The target is an ABM domain-containing protein from Rhodospirillales.

Target sequence: MQTTTPTGTLAFTVTWEAKPGEVPALTEIVRRFLPLARQESGTQLLTVQQDAADPGKFLFYEIFDDEAAFAAHQEMPHFRELILEQALPRLLKRERTRYTPL

Starting binder sequence: VSEAGLRKAEAMGDTVEAYVYFFKPGEIPQEDLAEARSLIARAAELAKKAEGPDPGEEYRSLVAQAKVIMRRFEKVFLKNYGQ

Predicted structure:
């Protein structure tokens, strides 16, 4: 029987709110980012959804093996290129919230 | 005009300004910000004046120097949003 989440597992939500007119570009950025991030050995889960009433609002739910996996995720070239360099300038708001998996 | 070079310099400028938008007061040294902005603006000018698609070695040097500073902004951003 698999028991509780391993010690050090990290879970986050990330919310984005797009600047006016940026939804198509942000959607494409996310579509390019997801397969690359999901291939990282330390990524357990990475899902993204757009709000059904407002596609300019994105919700990411992410689970990583541990702190080292999360740090590696943020240091990947595709994170820098797609998230920091391309997505961030198109956002009005970004918020990451950490959760303790049960 | 080096269109690719100009697009790259403009994108770097957009990234710097995105960090400024999200940073809290005091999170980055103003000297670093001023230097990054200057390097990028100078790179953009070289790309505009280039006679072809290759903006040259001076452009590449300015871009490399700006990237060093931008890596420092990146570290601060990731540290402050690790909460």
């Amino acid at each position: 029987m698999q028991t509780t989440t391993p010690t050090g597992t990290l879970a986050f939500t990330v919310t984005w709110e797009a600047k006016p007119g940026e939804v198509p570009a942000l959607t494409e950025i996310v579509r390019r980012f997801l397969p690359l991030a999901r291939q990282e050995s330390g990524t357990q889960l990475l899902t993204v959804q757009q709000d059904a009433a407002d596609p300019g609002k994105f919700l990411f739910y992410e689970i990583f093996d541990d702190e080292a996996a999360f740090a590696a995720h943020q240091e990947m070239p595709h994170f820098r290129e797609l998230i920091l360099e391309q997505a961030l300038p198109r956002l009005l708001k970004r918020e990451r919230t950490r959760y303790t998996p049960l | 005009v080096s269109e690719a070079g100009l697009r790259k310099a403009e994108a770097m400028g957009d990234t710097v300004e995105a960090y400024v938008y999200f940073f809290k007061p005091g999170e980055i040294p103003q000297e670093d910000l001023a230097e990054a902005r200057s390097l990028i603006a100078r790179a953009a000018e070289l790309a505009k004046k280039a006679e072809g698609p290759d903006p040259g070695e001076e452009y590449r040097s300015l871009v490399a120097q700006a990237k060093v500073i931008m890596r420092r902004f990146e570290k601060v951003f990731l540290k402050n949003y690790g909460q």

All structures and binding changes described here are computed predictions, not experimental observations.

How do the binder mutations D14N+F22M affect complex formation? In the binder's first helix, D14 rests against target P89, and F22 against L88, L91, K93 and R94. Complex formation is predicted to be strongly disfavoured. No reliable binding arrangement emerges. Methionine may fill the aromatic ring's place poorly, but either mutation could be responsible.

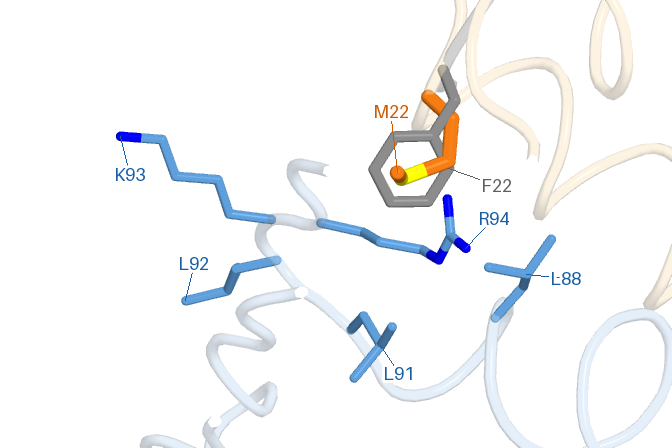
F22M beside target L88 and L91 to R94, with the old side chain gray, the new one orange and target residues blue. The close-ups each come from a single predicted structure, whose polar contacts are dashed; a bond that most other predictions lack is treated as absent in the text.

Does D14L, at the aspartate touching target P89, compromise binding? Yes, predicted binding is severely compromised. The candidate has no convincing docked position. Leucine might seem a natural partner for proline, so the result hints that D14's charge or polarity matters.

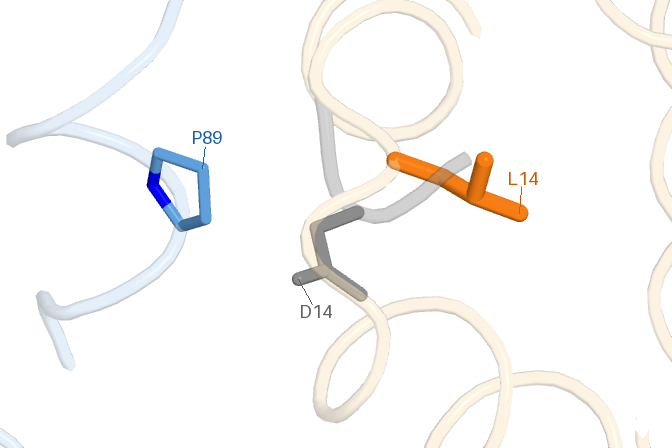
D14L beside target P89.

Consider Y21L+F22W. Binder Y21 lies against target L92 and hydrogen-bonds to its backbone, next to F22's patch around L88. Does the pair raise, lower or preserve binding? It lowers predicted binding sharply. The binder's placement becomes uncertain. Leucine has no hydroxyl to offer, and tryptophan may be too bulky, though their effects cannot be separated.

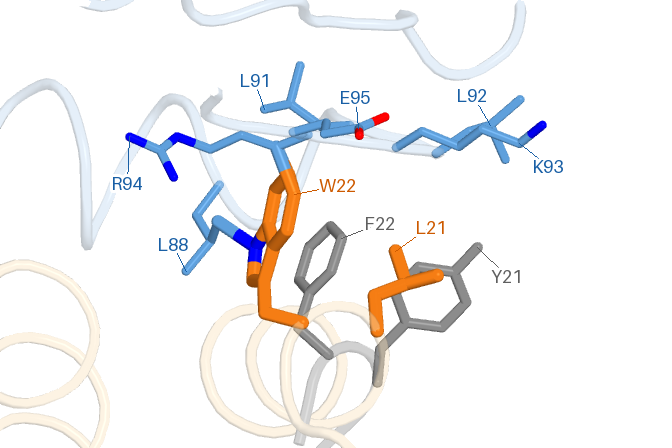
Y21L+F22W beside target L88 and L91 to E95.

Would P29D+F77Y make a stronger or a weaker binder? Its loop residue P29 has no lasting target contact, while F77, in the third helix, packs against target L84 and L88. Stronger, the prediction suggests, and this becomes the working design. Y77 keeps both leucine contacts and adds a hydrogen bond to target R94, while binder Q83 gains contacts with target V14 and H73. D29 makes no steady contact, so the new hydroxyl is the likelier explanation, although neither mutation is tested alone.

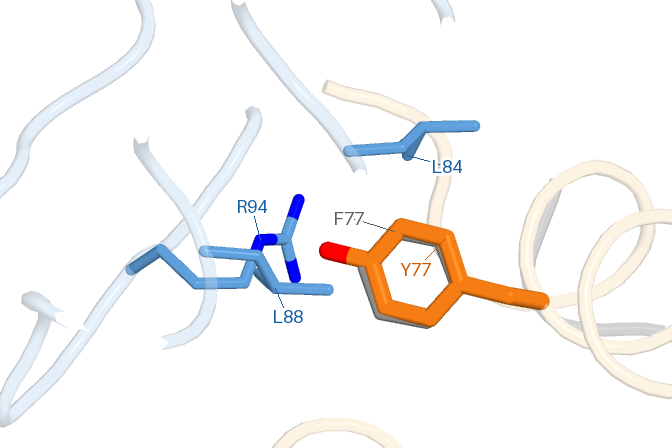
F77Y with target L84, L88 and R94.

What does A18L+Y19Q do to complex formation? Both first-helix residues touch target L88, and A18 also meets P89. Complex formation is predicted to be heavily disfavoured. The model cannot place this candidate with confidence. Leucine may crowd a space suited to alanine, or glutamine may cover L88 less well than a ring does.

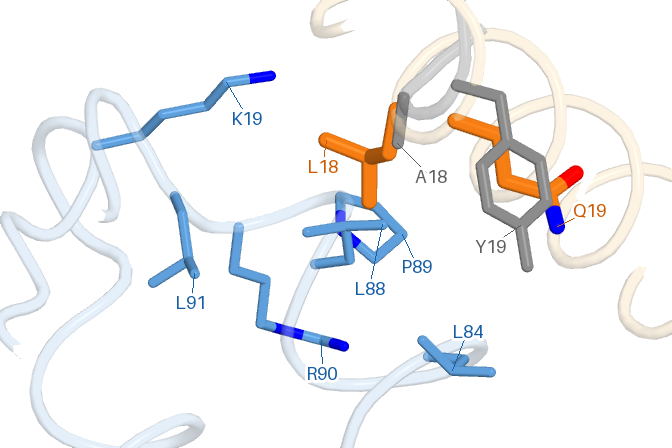
A18L+Y19Q overlaid on the working design's pose, near target L84, L88 and P89.

Is binding compromised by Y21H+L78G? Binder Y21 supplies the hydrogen bond to target L92, and L78, in the third helix, contacts target Q74, F79 and L84. Yes, badly, according to the prediction. No dependable complex forms in the model. Histidine has a shorter reach than tyrosine, while glycine removes a hydrophobic side chain and tends to loosen helices; either could contribute.

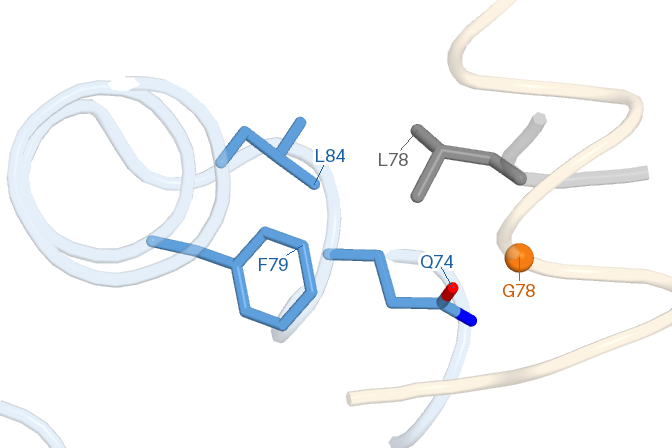
L78G near target Q74, F79 and L84.

Take E74N+Q83L. Binder E74 forms a salt bridge with target R80 and touches L84. The binder's last residue, Q83, meets target V14 and F79 and hydrogen-bonds to E62, H73 and, through backbone, R94. Does binding rise, fall or hold? It is predicted to fall steeply. The docking becomes unreliable, perhaps because the pair removes both a charge pairing and side-chain hydrogen bonds.

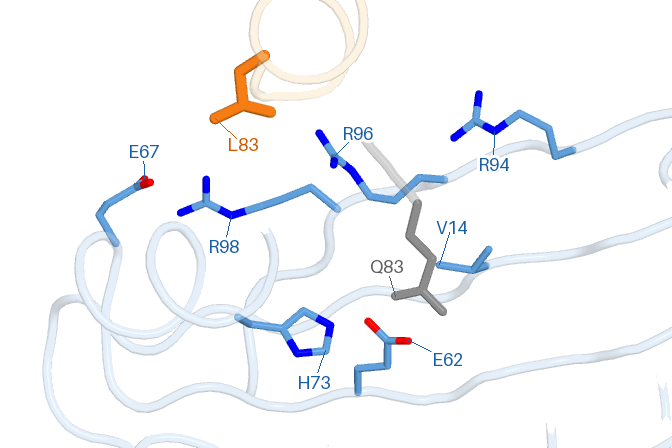
Q83L overlaid on the working design's pose, near target V14, E62, H73 and R94.

Would A18W+Y19L, changing the binder residues that lie against target L88 and P89, strengthen or weaken binding? The computed result is much weaker binding. There is no trustworthy bound structure. Both larger residues tried at position 18 accompany a large loss, suggesting limited room, but each comes with the removal of Y19.

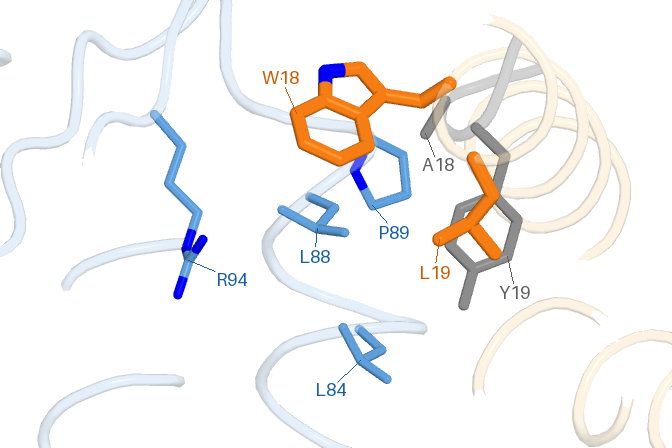
A18W+Y19L near target L84, L88, P89 and R94.

What is the effect of Y81D on complex formation? Y81, in the binder's tail, makes backbone hydrogen bonds with target R94 and R96. Complex formation is predicted to be favoured, and Y81D joins the working design. Aspartate forms salt bridges with both arginines and packs against R96. Matching their positive charge apparently outweighs the contacts that binder Q83 loses with target V14, E62 and H73.

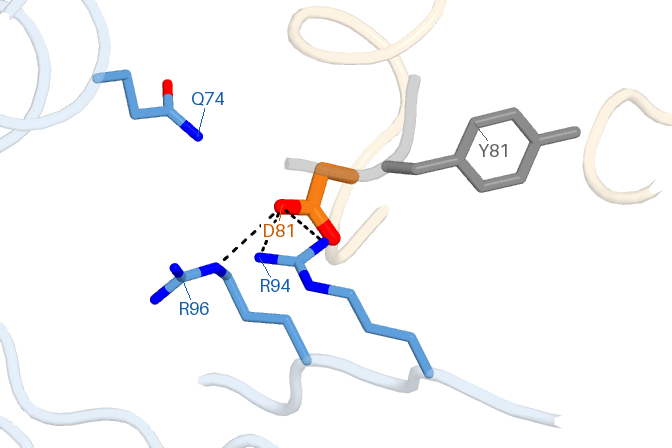
Y81D with target Q74, R94 and R96.

Does D14N on its own, next to target P89, compromise binding? Yes, predicted binding is weaker. N14 still touches P89, so the contacts do not explain the loss. Asparagine is close to aspartate in shape but neutral, which, together with D14L, suggests a role for the negative charge.

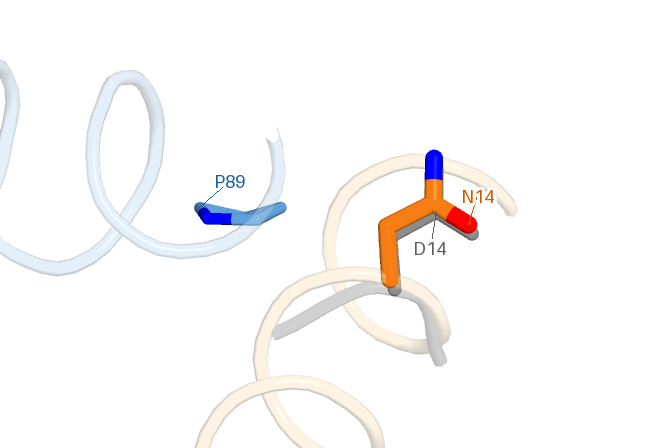
D14N beside target P89.

Consider R71W in the third helix. Binder R71 lies against target R80, despite their like charges, and now forms a salt bridge with E85. Is binding raised, lowered or preserved? It is lowered greatly in the prediction. Tryptophan only grazes R80 and cannot form the salt bridge. The pairing with E85 is probably worth more than any relief from repulsion.

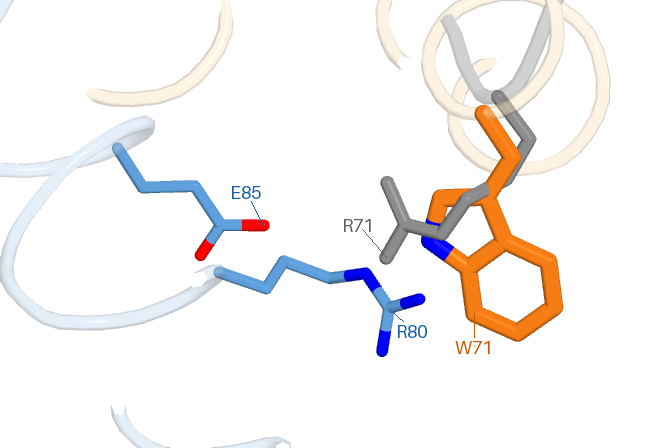
R71W near target R80 and E85.

Would F22Y give a stronger or a weaker candidate? In the working design, F22 nestles among target L88, L91, L92 and K93. Far weaker, the model suggests. No well-defined complex is found. Only a hydroxyl has been added, so this largely hydrophobic site seems intolerant of extra length or polarity.

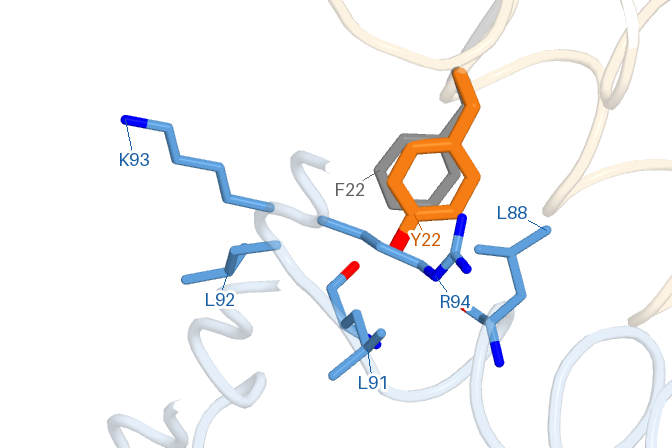
F22Y overlaid on the working design's pose, beside target L88 and L91 to R94.

How does complex formation respond to D14N+E74Q? Binder D14 touches target P89, while E74 pairs with R80 and rests on L84. Complex formation is predicted to be greatly disfavoured. The P89 and L84 contacts survive, but the salt bridge to R80 disappears, as does the one between binder R71 and target E85. The loss exceeds that of D14N alone, implicating the charge of E74.

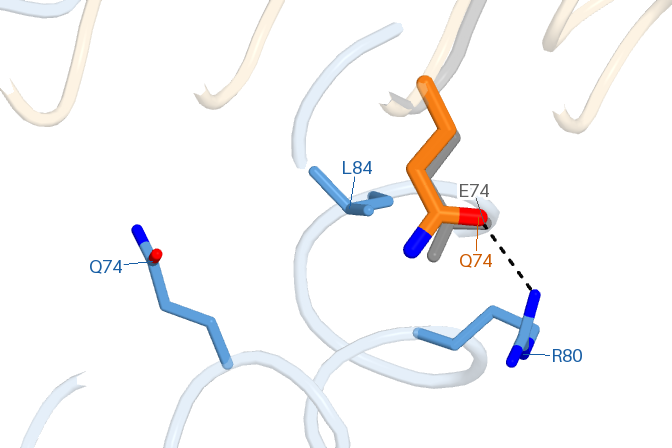
E74Q near target Q74, R80 and L84.

Does F23M compromise binding? F23 sits in the loop after the binder's first helix, with no persistent target contact. It doesn't; it strengthens predicted binding and is carried into the working design. M23 likewise makes no steady contact, although binder D81 gains a backbone hydrogen bond to target R96. The benefit may be indirect, and the contacts leave its cause unclear.

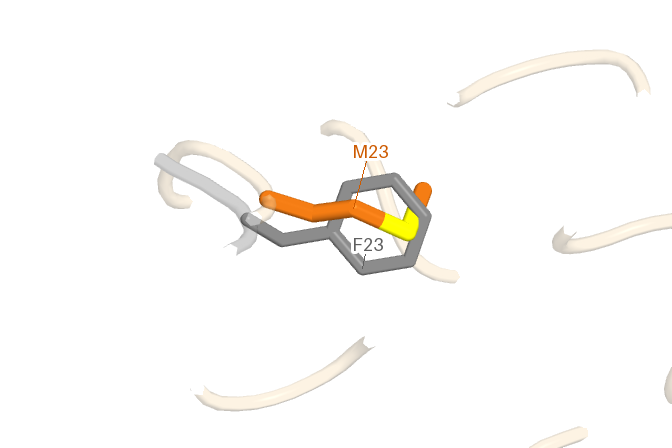
F23M, with no target residue close enough to be drawn.

Take L78F, at the binder leucine lying against target Q74, F79 and L84. Does it raise, lower or preserve binding? It lowers modelled binding substantially. Phenylalanine keeps those contacts and reaches target R94, but binder Y77 loses its packing on L84 and L88, and R71 its packing on R80. The larger ring probably pushes its neighbours out of place.

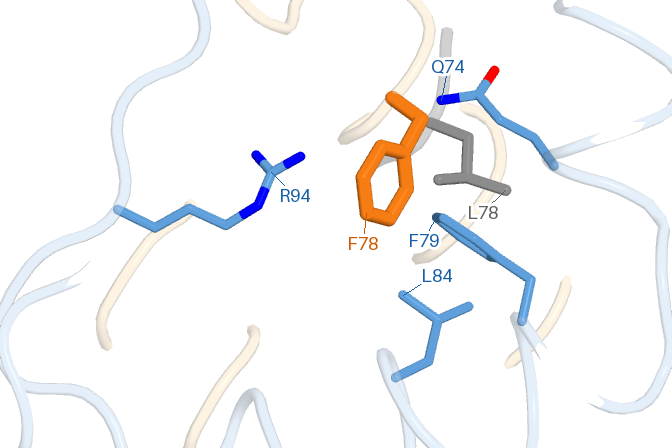
L78F among target Q74, F79, L84 and R94.

Would Y77F+D81Y make the working design stronger or weaker? Binder Y77 covers target L84 and L88 and hydrogen-bonds to R94, while D81 pairs with R94 and R96. Weaker, by prediction. With the starting residues restored, the leucine contacts remain, and binder Y81 and G82 make backbone hydrogen bonds to the target. These apparently cannot replace the lost hydroxyl bond and salt bridges.

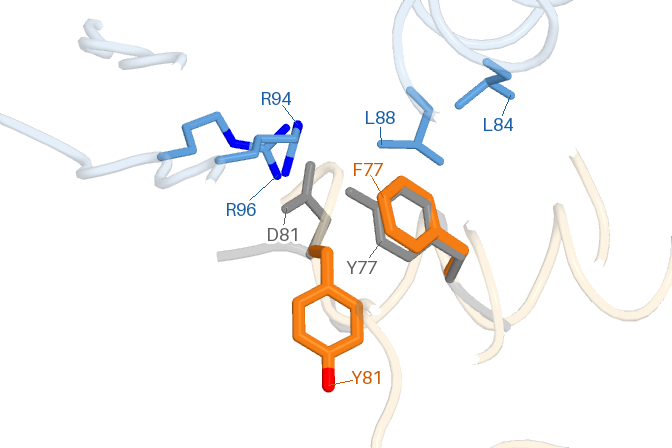
Y77F+D81Y with target L84, L88, R94 and R96.

The best design overall carries F23M+P29D+F77Y+Y81D. It is predicted to bind far better than the starting binder, with a confidently modelled interface.

Final binder sequence: VSEAGLRKAEAMGDTVEAYVYFMKPGEIDQEDLAEARSLIARAAELAKKAEGPDPGEEYRSLVAQAKVIMRRFEKVYLKNDGQ

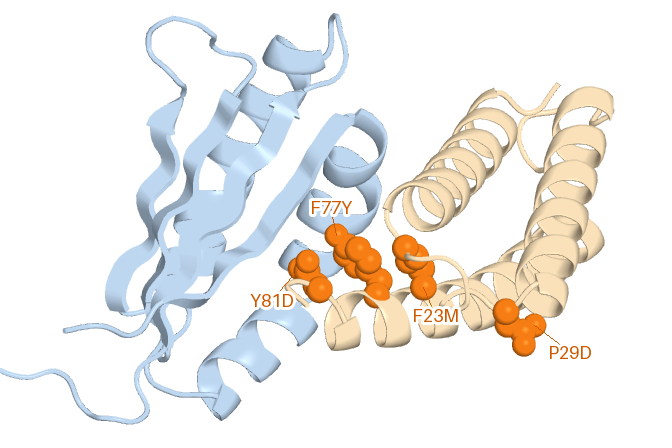
The final complex, with the target pale blue, the binder pale orange and side chains that differ from the start as orange spheres.

The predictions favour a binder that fits closely over the target's hydrophobic patch around F79, L84, L88, P89 and L92. Binder F22 and L78 appear to need hydrophobic side chains of about their present size. A18, Y19 and Y21 also seem worth keeping, though they are only changed in pairs. The unvaried T15 and Y21 supply hydrogen bonds to the target backbone at E85 and L92, respectively.

Around this patch, the predictions favour complementary polar groups: binder E74 against target R80, R71 against E85, D81 against R94 and R96, and a tyrosine at 77 that covers the leucines while bonding to R94. They also prefer aspartate at 14 and methionine at 23, for reasons the contacts do not show. They weigh against neutralising these charges, adding a hydroxyl at 22, or enlarging side chains where the fit is already close.